A glutamate sits in a loop of our target, a CENP-V/GFA domain-containing protein, right beside an aspartate. Together they form an acidic edge to a site that also includes a proline, a neighboring strand and some nonpolar surface. We are going to compare variants of a nanobody directed at this site. Every structure and every effect on binding here is predicted by computation, and none is measured in a laboratory.

Here is the target: MNKIKGGCHCGSVAWEFDLPIKTVVKCHCSMCRKLQGSDHSTYVVVPKEQFSLSKGEDSVISYQATEKSYKNFCSTCGTPTHLFNGKHFPEDFVLPLGIIKNYTDELAPQIQVYTSEKPLWSNIHDDVPLFS

And here is the starting nanobody: QVQLVESGGGMVQPGGSLRLSCAASGFTFRRFRMAWVRRAPGKGPEWVSTISNYGEITYYADSVKGRFTISRDNAKNTLYLQMNSLKPEDTALYYCARVIIFIINEGGGEADYWGQGTQVTVSS

In silico complex, binder last:
């Protein structure tokens, strides 16, 4: 198994990337929660030169979330597929962990950020390093 | 508490070998990439080698490539550095580091913990 693969729910958009990754981040900030519709987001941070869109370039819609960040998602099913965070990771894509097809333990979360912004009912049950 | 305790340093003549060990505790060792970072007298830190969670991917600084071998034993929570063909310029304080961000182009990144180090001195 040479590449890590992911894609949207309907199969119209697919990508792949090579290891190693830069990091895996659990983000609790309000923006990440809204962009993913979840109590937190987990992203794999991958240098752009290691990433390729293997299917569905014409099926990708981009939403400019801030001046330096955008979310790409499938035009058919709405799955977020690959995001860009120019403030923290200007040379990388940030990829939703949940759409990976061939998960490996090399993709275990490494840091958690904005833990002060998490919902009160959202509990952290692991020893991943915390940053408020 | 996260603890990283290095051992195995010492004095050795040029061409000699040493094996460094780092005992890790207080965290899930197999979850993190680990690194050896050294600080030579009068110089800043140099990332010597980095190893992935299960040891399948390794990186080496050009200055040590072919001479040093990083390894880990996740059952024993221990990181190792085998140093062969040692040179006087390898003289440094060697630190075990827990990596949270890896930057492939630089062979380094960010660590959130490292130990107090073990001294390696190479002189005739």
């Amino acid at each position: 198994m040479n590449k890590i693969k992911g894609g949207c729910h309907c199969g119209s958009v697919a990508w792949e990337f090579d290891l190693p990754i830069k990091t895996v981040v659990k983000c609790h900030c309000s923006m990440c929660r809204k962009l993913q519709g979840s109590d937190h987001s987990t992203y794999v941070v991958v240098p752009k030169e290691q990433f390729s869109l293997s299917k569905g370039e014409d099926s990708v819609i981009s939403y400019q979330a801030t001046e330096k960040s955008y979310k790409n998602f499938c035009s058919t099913c709405g799955t977020p597929t690959h995001l860009f965070n120019g403030k923290h990771f200007p040379e990388d894509f940030v990829l939703p962990l949940g759409i990976i097809k061939n998960y490996t333990d090399e993709l275990a979360p490494q840091i958690q950020v904005y833990t002060s912004e998490k919902p009160l009912w959202s509990n952290i049950h692991d020893d991943v390093p915390l940053f408020s | 508490q996260v603890q990283l305790v290095e051992s195995g340093g010492g004095m050795v003549q040029p061409g000699g070998s040493l094996r460094l060990s780092c005992a890790a505790s207080g965290f899930t060792f197999r979850r993190f990439r680990m690194a050896w970072v050294r600080r030579a007298p009068g110089k800043g830190p140099e990332w010597v080698s980095t190893i992935s969670n299960y040891g399948e991917i390794t990186y080496y600084a050009d200055s040590v490539k072919g001479r040093f071998t990083i390894s880990r034993d996740n059952a024993k929570n221990t990181l190792y550095l085998q140093m062969n063909s040692l040179k006087p310029e390898d003289t440094a304080l060697y630190y075990c580091a827990r990596v949270i961000i890896f930057i492939i182009n630089e062979g380094g990144g960010e660590a959130d913990y490292w130990g107090q180090g073990t001294q390696v001195t190479v002189s005739s």

Numbering runs sequentially along each chain, without an antibody scheme. The acidic pair is target D105 and E106, and it faces the binder's CDR2 loop. CDR1 reaches target Q110, D127 and P129, while CDR3 lies along target P20, K22 and T23 and touches I111.

We begin with R33→I + I104→L in the binder, which ranks worse than the start. R33, in CDR1, hydrogen bonds to the backbone of target I21 and K22, and I104, in CDR3, rests against target P20. An isoleucine side chain cannot make arginine's bonds, a plausible cost, but the variant has no reliable pose and either replacement could be responsible.

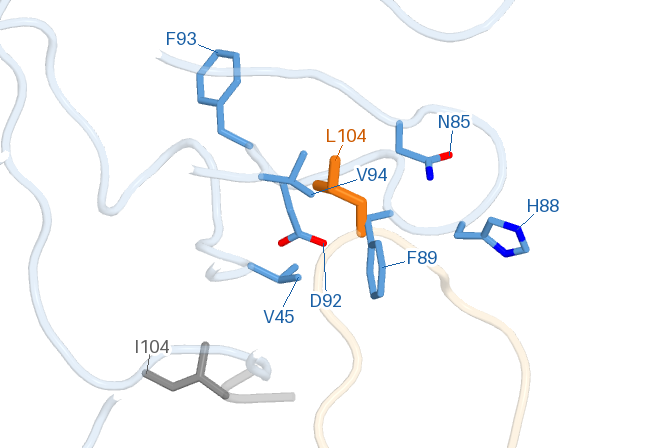
I104→L is laid onto the earlier pose near target H88, F89 and F93, with the old side chain gray, the new one orange and target residues blue. These views use one predicted model apiece and draw its polar contacts as dashes; some don't hold up in repeat predictions, and the text doesn't count them.

Now take F32→H alone. The calculation disfavors it. In CDR1, F32 lies against target Q110 and P129. Histidine is smaller and more polar, so it may cover that surface less well, although its own placement is uncertain.

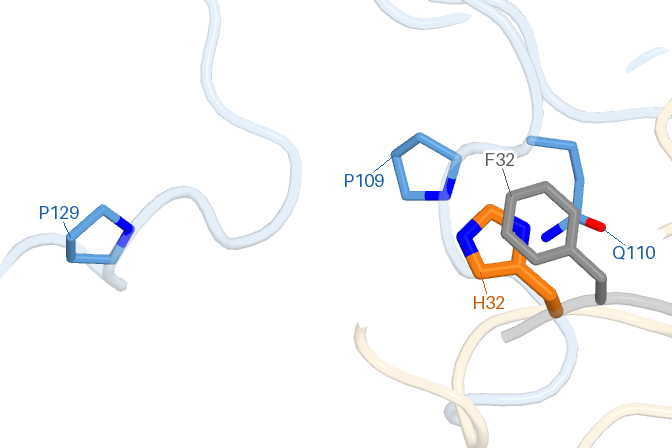
F32→H is shown with target P109, Q110 and P129.

With Y59→M + I100→F, the modelled interaction gets far weaker. Y59, in CDR2, leans on target P20. I100, in CDR3, hydrogen bonds through its backbone to target T23 and nestles against I111. One replacement removes a ring and the other adds one, and without a trustworthy pose we cannot separate their effects.

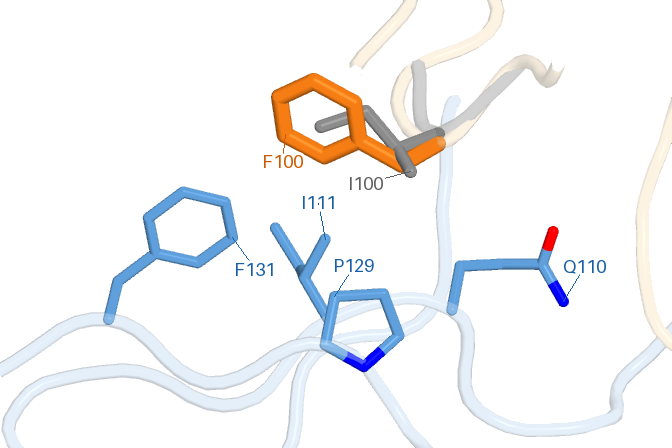
I100→F is laid onto the earlier pose beside target Q110, I111, P129 and F131.

The design carrying R31→N + I100→L ranks far worse. R31, in CDR1, makes a salt bridge with target D127 and a backbone hydrogen bond to Q110. Neutral asparagine cannot keep the salt bridge, and leucine changes the branching next to target I111. Either might matter, but the new contacts remain unresolved.

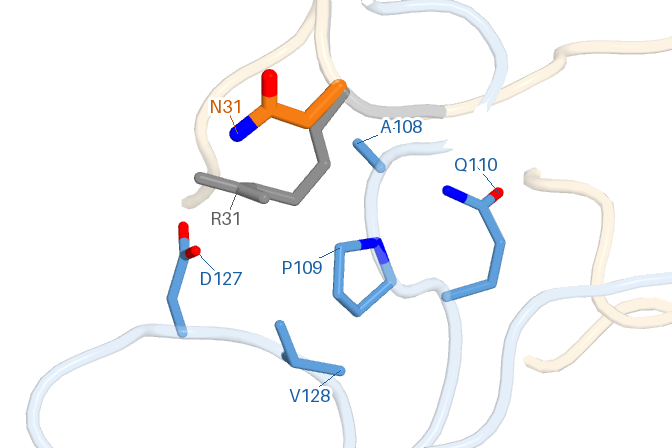
R31→N is laid onto the earlier pose near target A108, Q110 and D127.

What about R33→K + I100→R? It is strongly disfavored. Lysine keeps the charge at binder position 33 but lacks arginine's spread of hydrogen bond donors for the target backbone. Arginine at 100 puts a charge where a hydrocarbon meets target I111. Both explanations are inferences, since this variant cannot be placed with confidence.

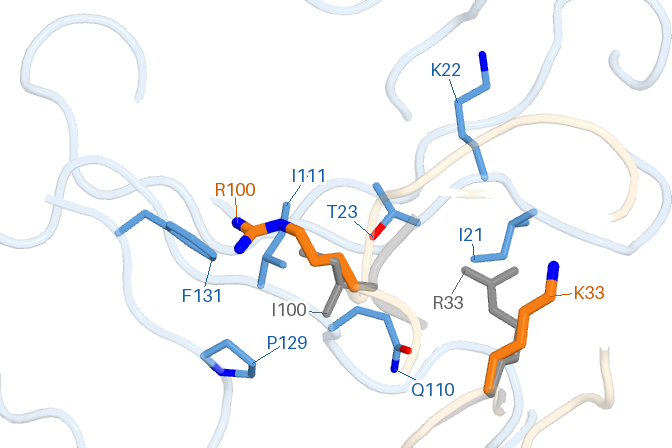
I100→R + R33→K is laid onto the earlier pose with target I21, K22, T23 and I111.

Next comes I101→V + N105→T, both in CDR3, and this design ranks better than the start. I101 touches target K22 and T23, whereas the shorter valine keeps only T23. Binder N105 just grazes target E49, and threonine finds no lasting partner. These contacts do not explain the gain. We carry both replacements forward in the best design so far.

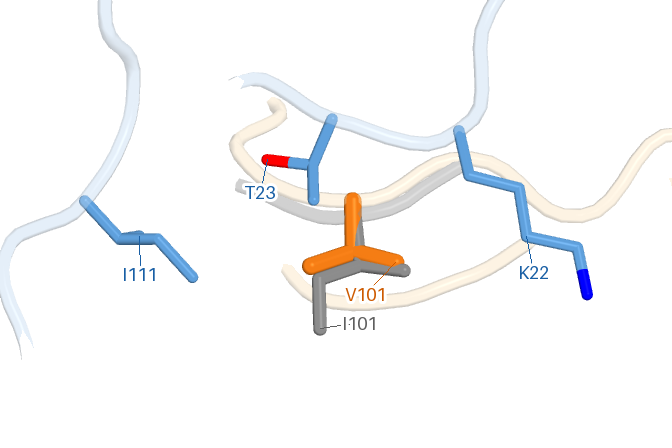
I101→V is shown with target K22, T23 and I111.

On that background, Y54→R + V101→I makes the modelled interaction stronger. In CDR2, Y54 lies against target D105. Arginine instead rests on E106 and makes a backbone hydrogen bond to it, and its positive charge may suit this acidic edge. The restored I101 touches target T23, just as valine does, and binder I57 gains a contact with target M1. We cannot credit either replacement alone. Both stay, along with binder T105.

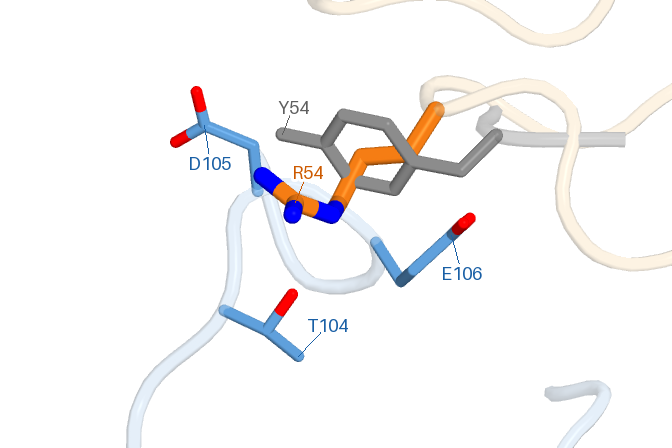
Y54→R is shown with target T104, D105 and E106.

F32→S + Y59→F ranks far worse than the best design so far. Serine removes the ring that covers target Q110 and P129, while phenylalanine takes only a hydroxyl from the residue on target P20. The lost ring looks the likelier cause, but the replacements come together and give no dependable pose.

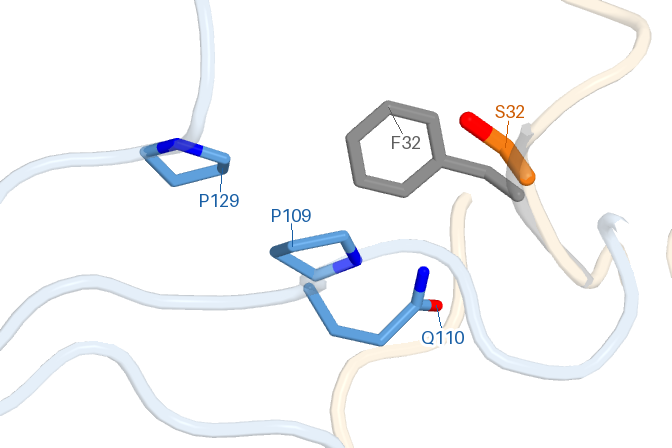
F32→S is laid onto the earlier pose beside target P109, Q110 and P129.

Consider Y59→W by itself: the modelled interaction gets weaker. Tryptophan still sits on target P20, as tyrosine does, but nearby binder I57 loses its contacts with target M1 and L19. The larger ring seems to keep its own partner at a neighbor's expense, so it pays to look beyond the replaced residue.

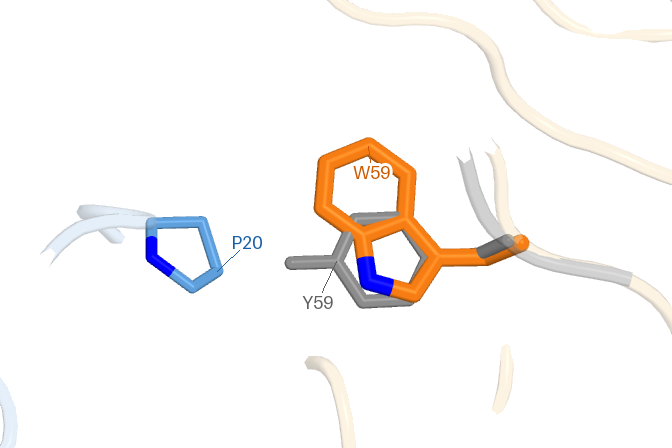
Y59→W is shown with target P20.

I100→F, this time alone, is heavily disfavored by the calculation. Isoleucine combines the backbone bond to target T23 with packing against I111, and the phenylalanine variant has no clear placement. Here we can assign the loss to one position. Both side chains are hydrophobic, so size and shape probably matter, a reading consistent with the paired designs carrying leucine or arginine here.

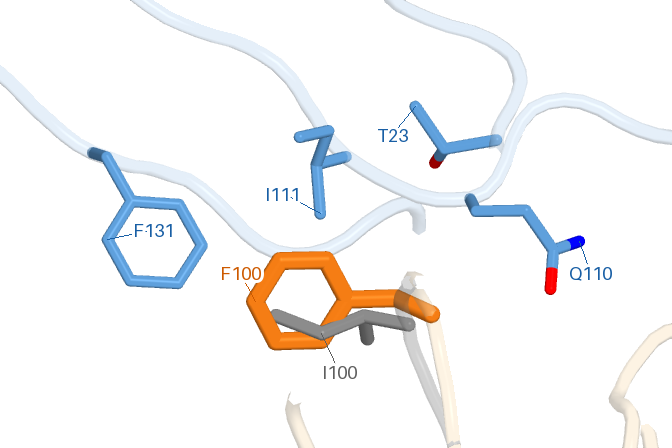
I100→F is laid onto the earlier pose with target T23, Q110, I111 and F131.

Combine F32→H + F102→I, and the design ranks far worse. F32 covers target Q110 and P129, and F102, in CDR3, pairs backbone to backbone with target K22. Histidine is already disfavored on the starting background. Isoleucine might add to that by disturbing the loop's fit, though the new geometry is too uncertain to tell.

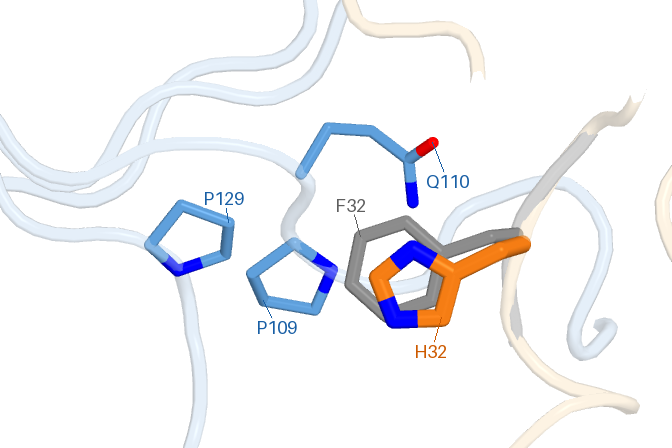
F32→H is laid onto the earlier pose near target P109, Q110 and P129.

The pair R30→Y + E56→M ranks worse. In CDR1, R30 only brushes target D105, and tyrosine makes no consistent contact. In CDR2, E56 holds its negative charge near target E106. Methionine removes that pairing of like charges, touches target Y103 and E106, and makes a backbone hydrogen bond to E106.

Locally that looks attractive, but the CDR1 contacts shift. Binder R31 loses target A108 and its backbone bond to Q110, binder F32 trades Q110 for D127 and V128, and binder R33 gains a hydrogen bond to Q110. This rearrangement may outweigh the local benefit, and either replacement could cause it.

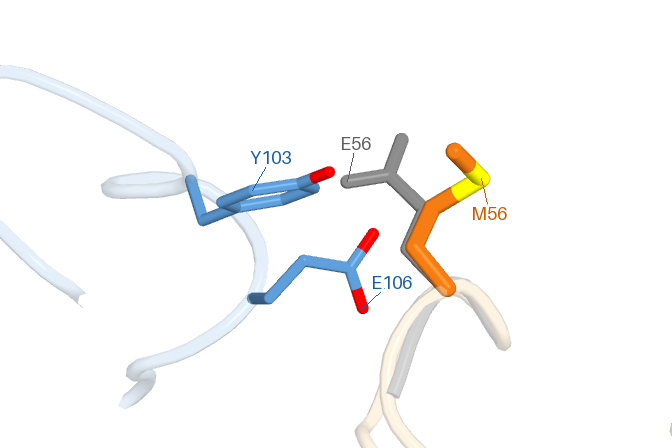
E56→M is shown with target Y103 and E106, with the old binder laid onto the new pose.

Then we have R54→L, which the calculation favors. Leucine keeps arginine's packing and backbone hydrogen bond with target E106, and it also touches target D105. So a positive charge is not required here, despite the acidic surroundings. Tyrosine contacts one of the two target residues, arginine the other and leucine both, which suggests that fit against the loop counts for more. L54 joins the best design so far.

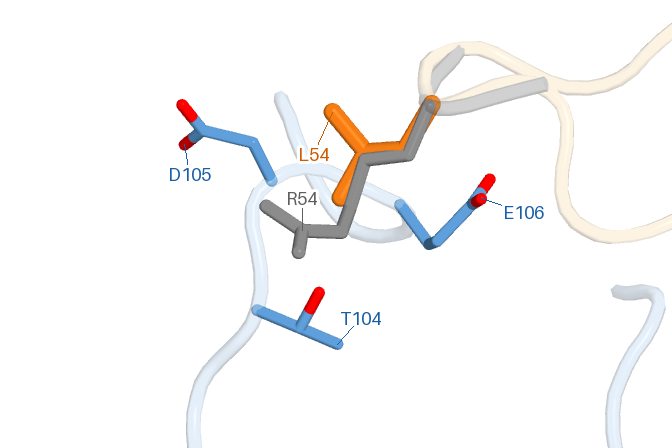
R54→L is shown with target T104, D105 and E106.

With S52→W, the modelled interaction becomes much weaker. This small CDR2 serine hydrogen bonds to target E106. Tryptophan gives up that bond and lies against target P20 instead. The new nonpolar contact apparently fails to make up for the lost bond, the added bulk, or both.

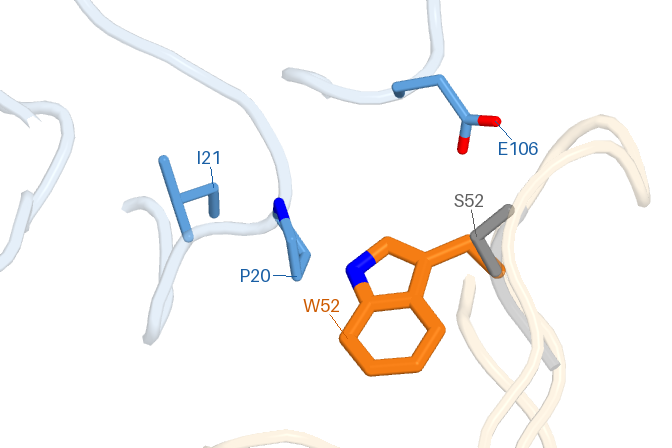
S52→W is shown with target P20, I21 and E106.

N53→Y + F102→E ranks far worse. In CDR2, N53 hydrogen bonds to the backbone of target D105, bonds through its own backbone to E106, and rests against that glutamate. Tyrosine may be too large for this arrangement. The other replacement swaps a ring for a charge on the residue paired with target K22. With no reliable pose, we cannot divide the blame.

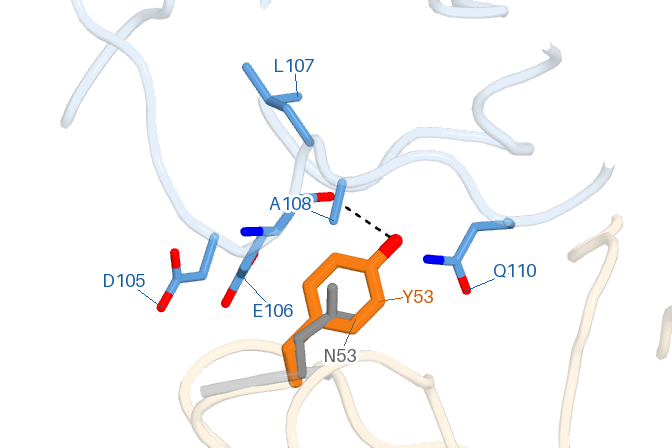
N53→Y is shown with target D105, E106, L107, A108 and Q110.

The best design overall is therefore the one produced by R54→L. It differs from the start by Y54→L + N105→T, ranks far better, and has a confidently predicted interface.

Here is its sequence: QVQLVESGGGMVQPGGSLRLSCAASGFTFRRFRMAWVRRAPGKGPEWVSTISNLGEITYYADSVKGRFTISRDNAKNTLYLQMNSLKPEDTALYYCARVIIFIITEGGGEADYWGQGTQVTVSS

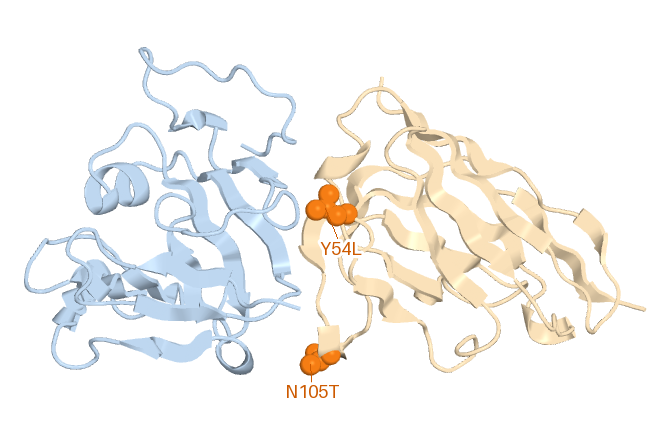
The whole final complex shows the target in pale blue and the binder in pale orange, with side chains that differ from the start as orange spheres.

So what does this target want from a binder? At its acidic edge, D105 and E106, the predictions favor small hydrogen bonding side chains at binder positions 52 and 53, with leucine packing at 54. Around target P20, they favor binder I57, Y59 and I104. Along target I21 to T23, the preferred design uses the binder's R33 side chain and the backbones of I100 and F102 for hydrogen bonds, while I100 also fits against target I111 and F131. Binder R31 and the aromatic F32 cover the region around target Q110 and P129.

The clearest things to avoid in the binder are phenylalanine at 100 and tryptophan at 52, followed by histidine at 32 and tryptophan at 59. Support for R31, R33, N53, F102 and I104 is less direct, because they change only in pairs, and for I57 it rests on contacts alone. Overall, the predictions favor side chains that fit closely and preserve the hydrogen bonds around them over those that simply bring more bulk or an opposite charge.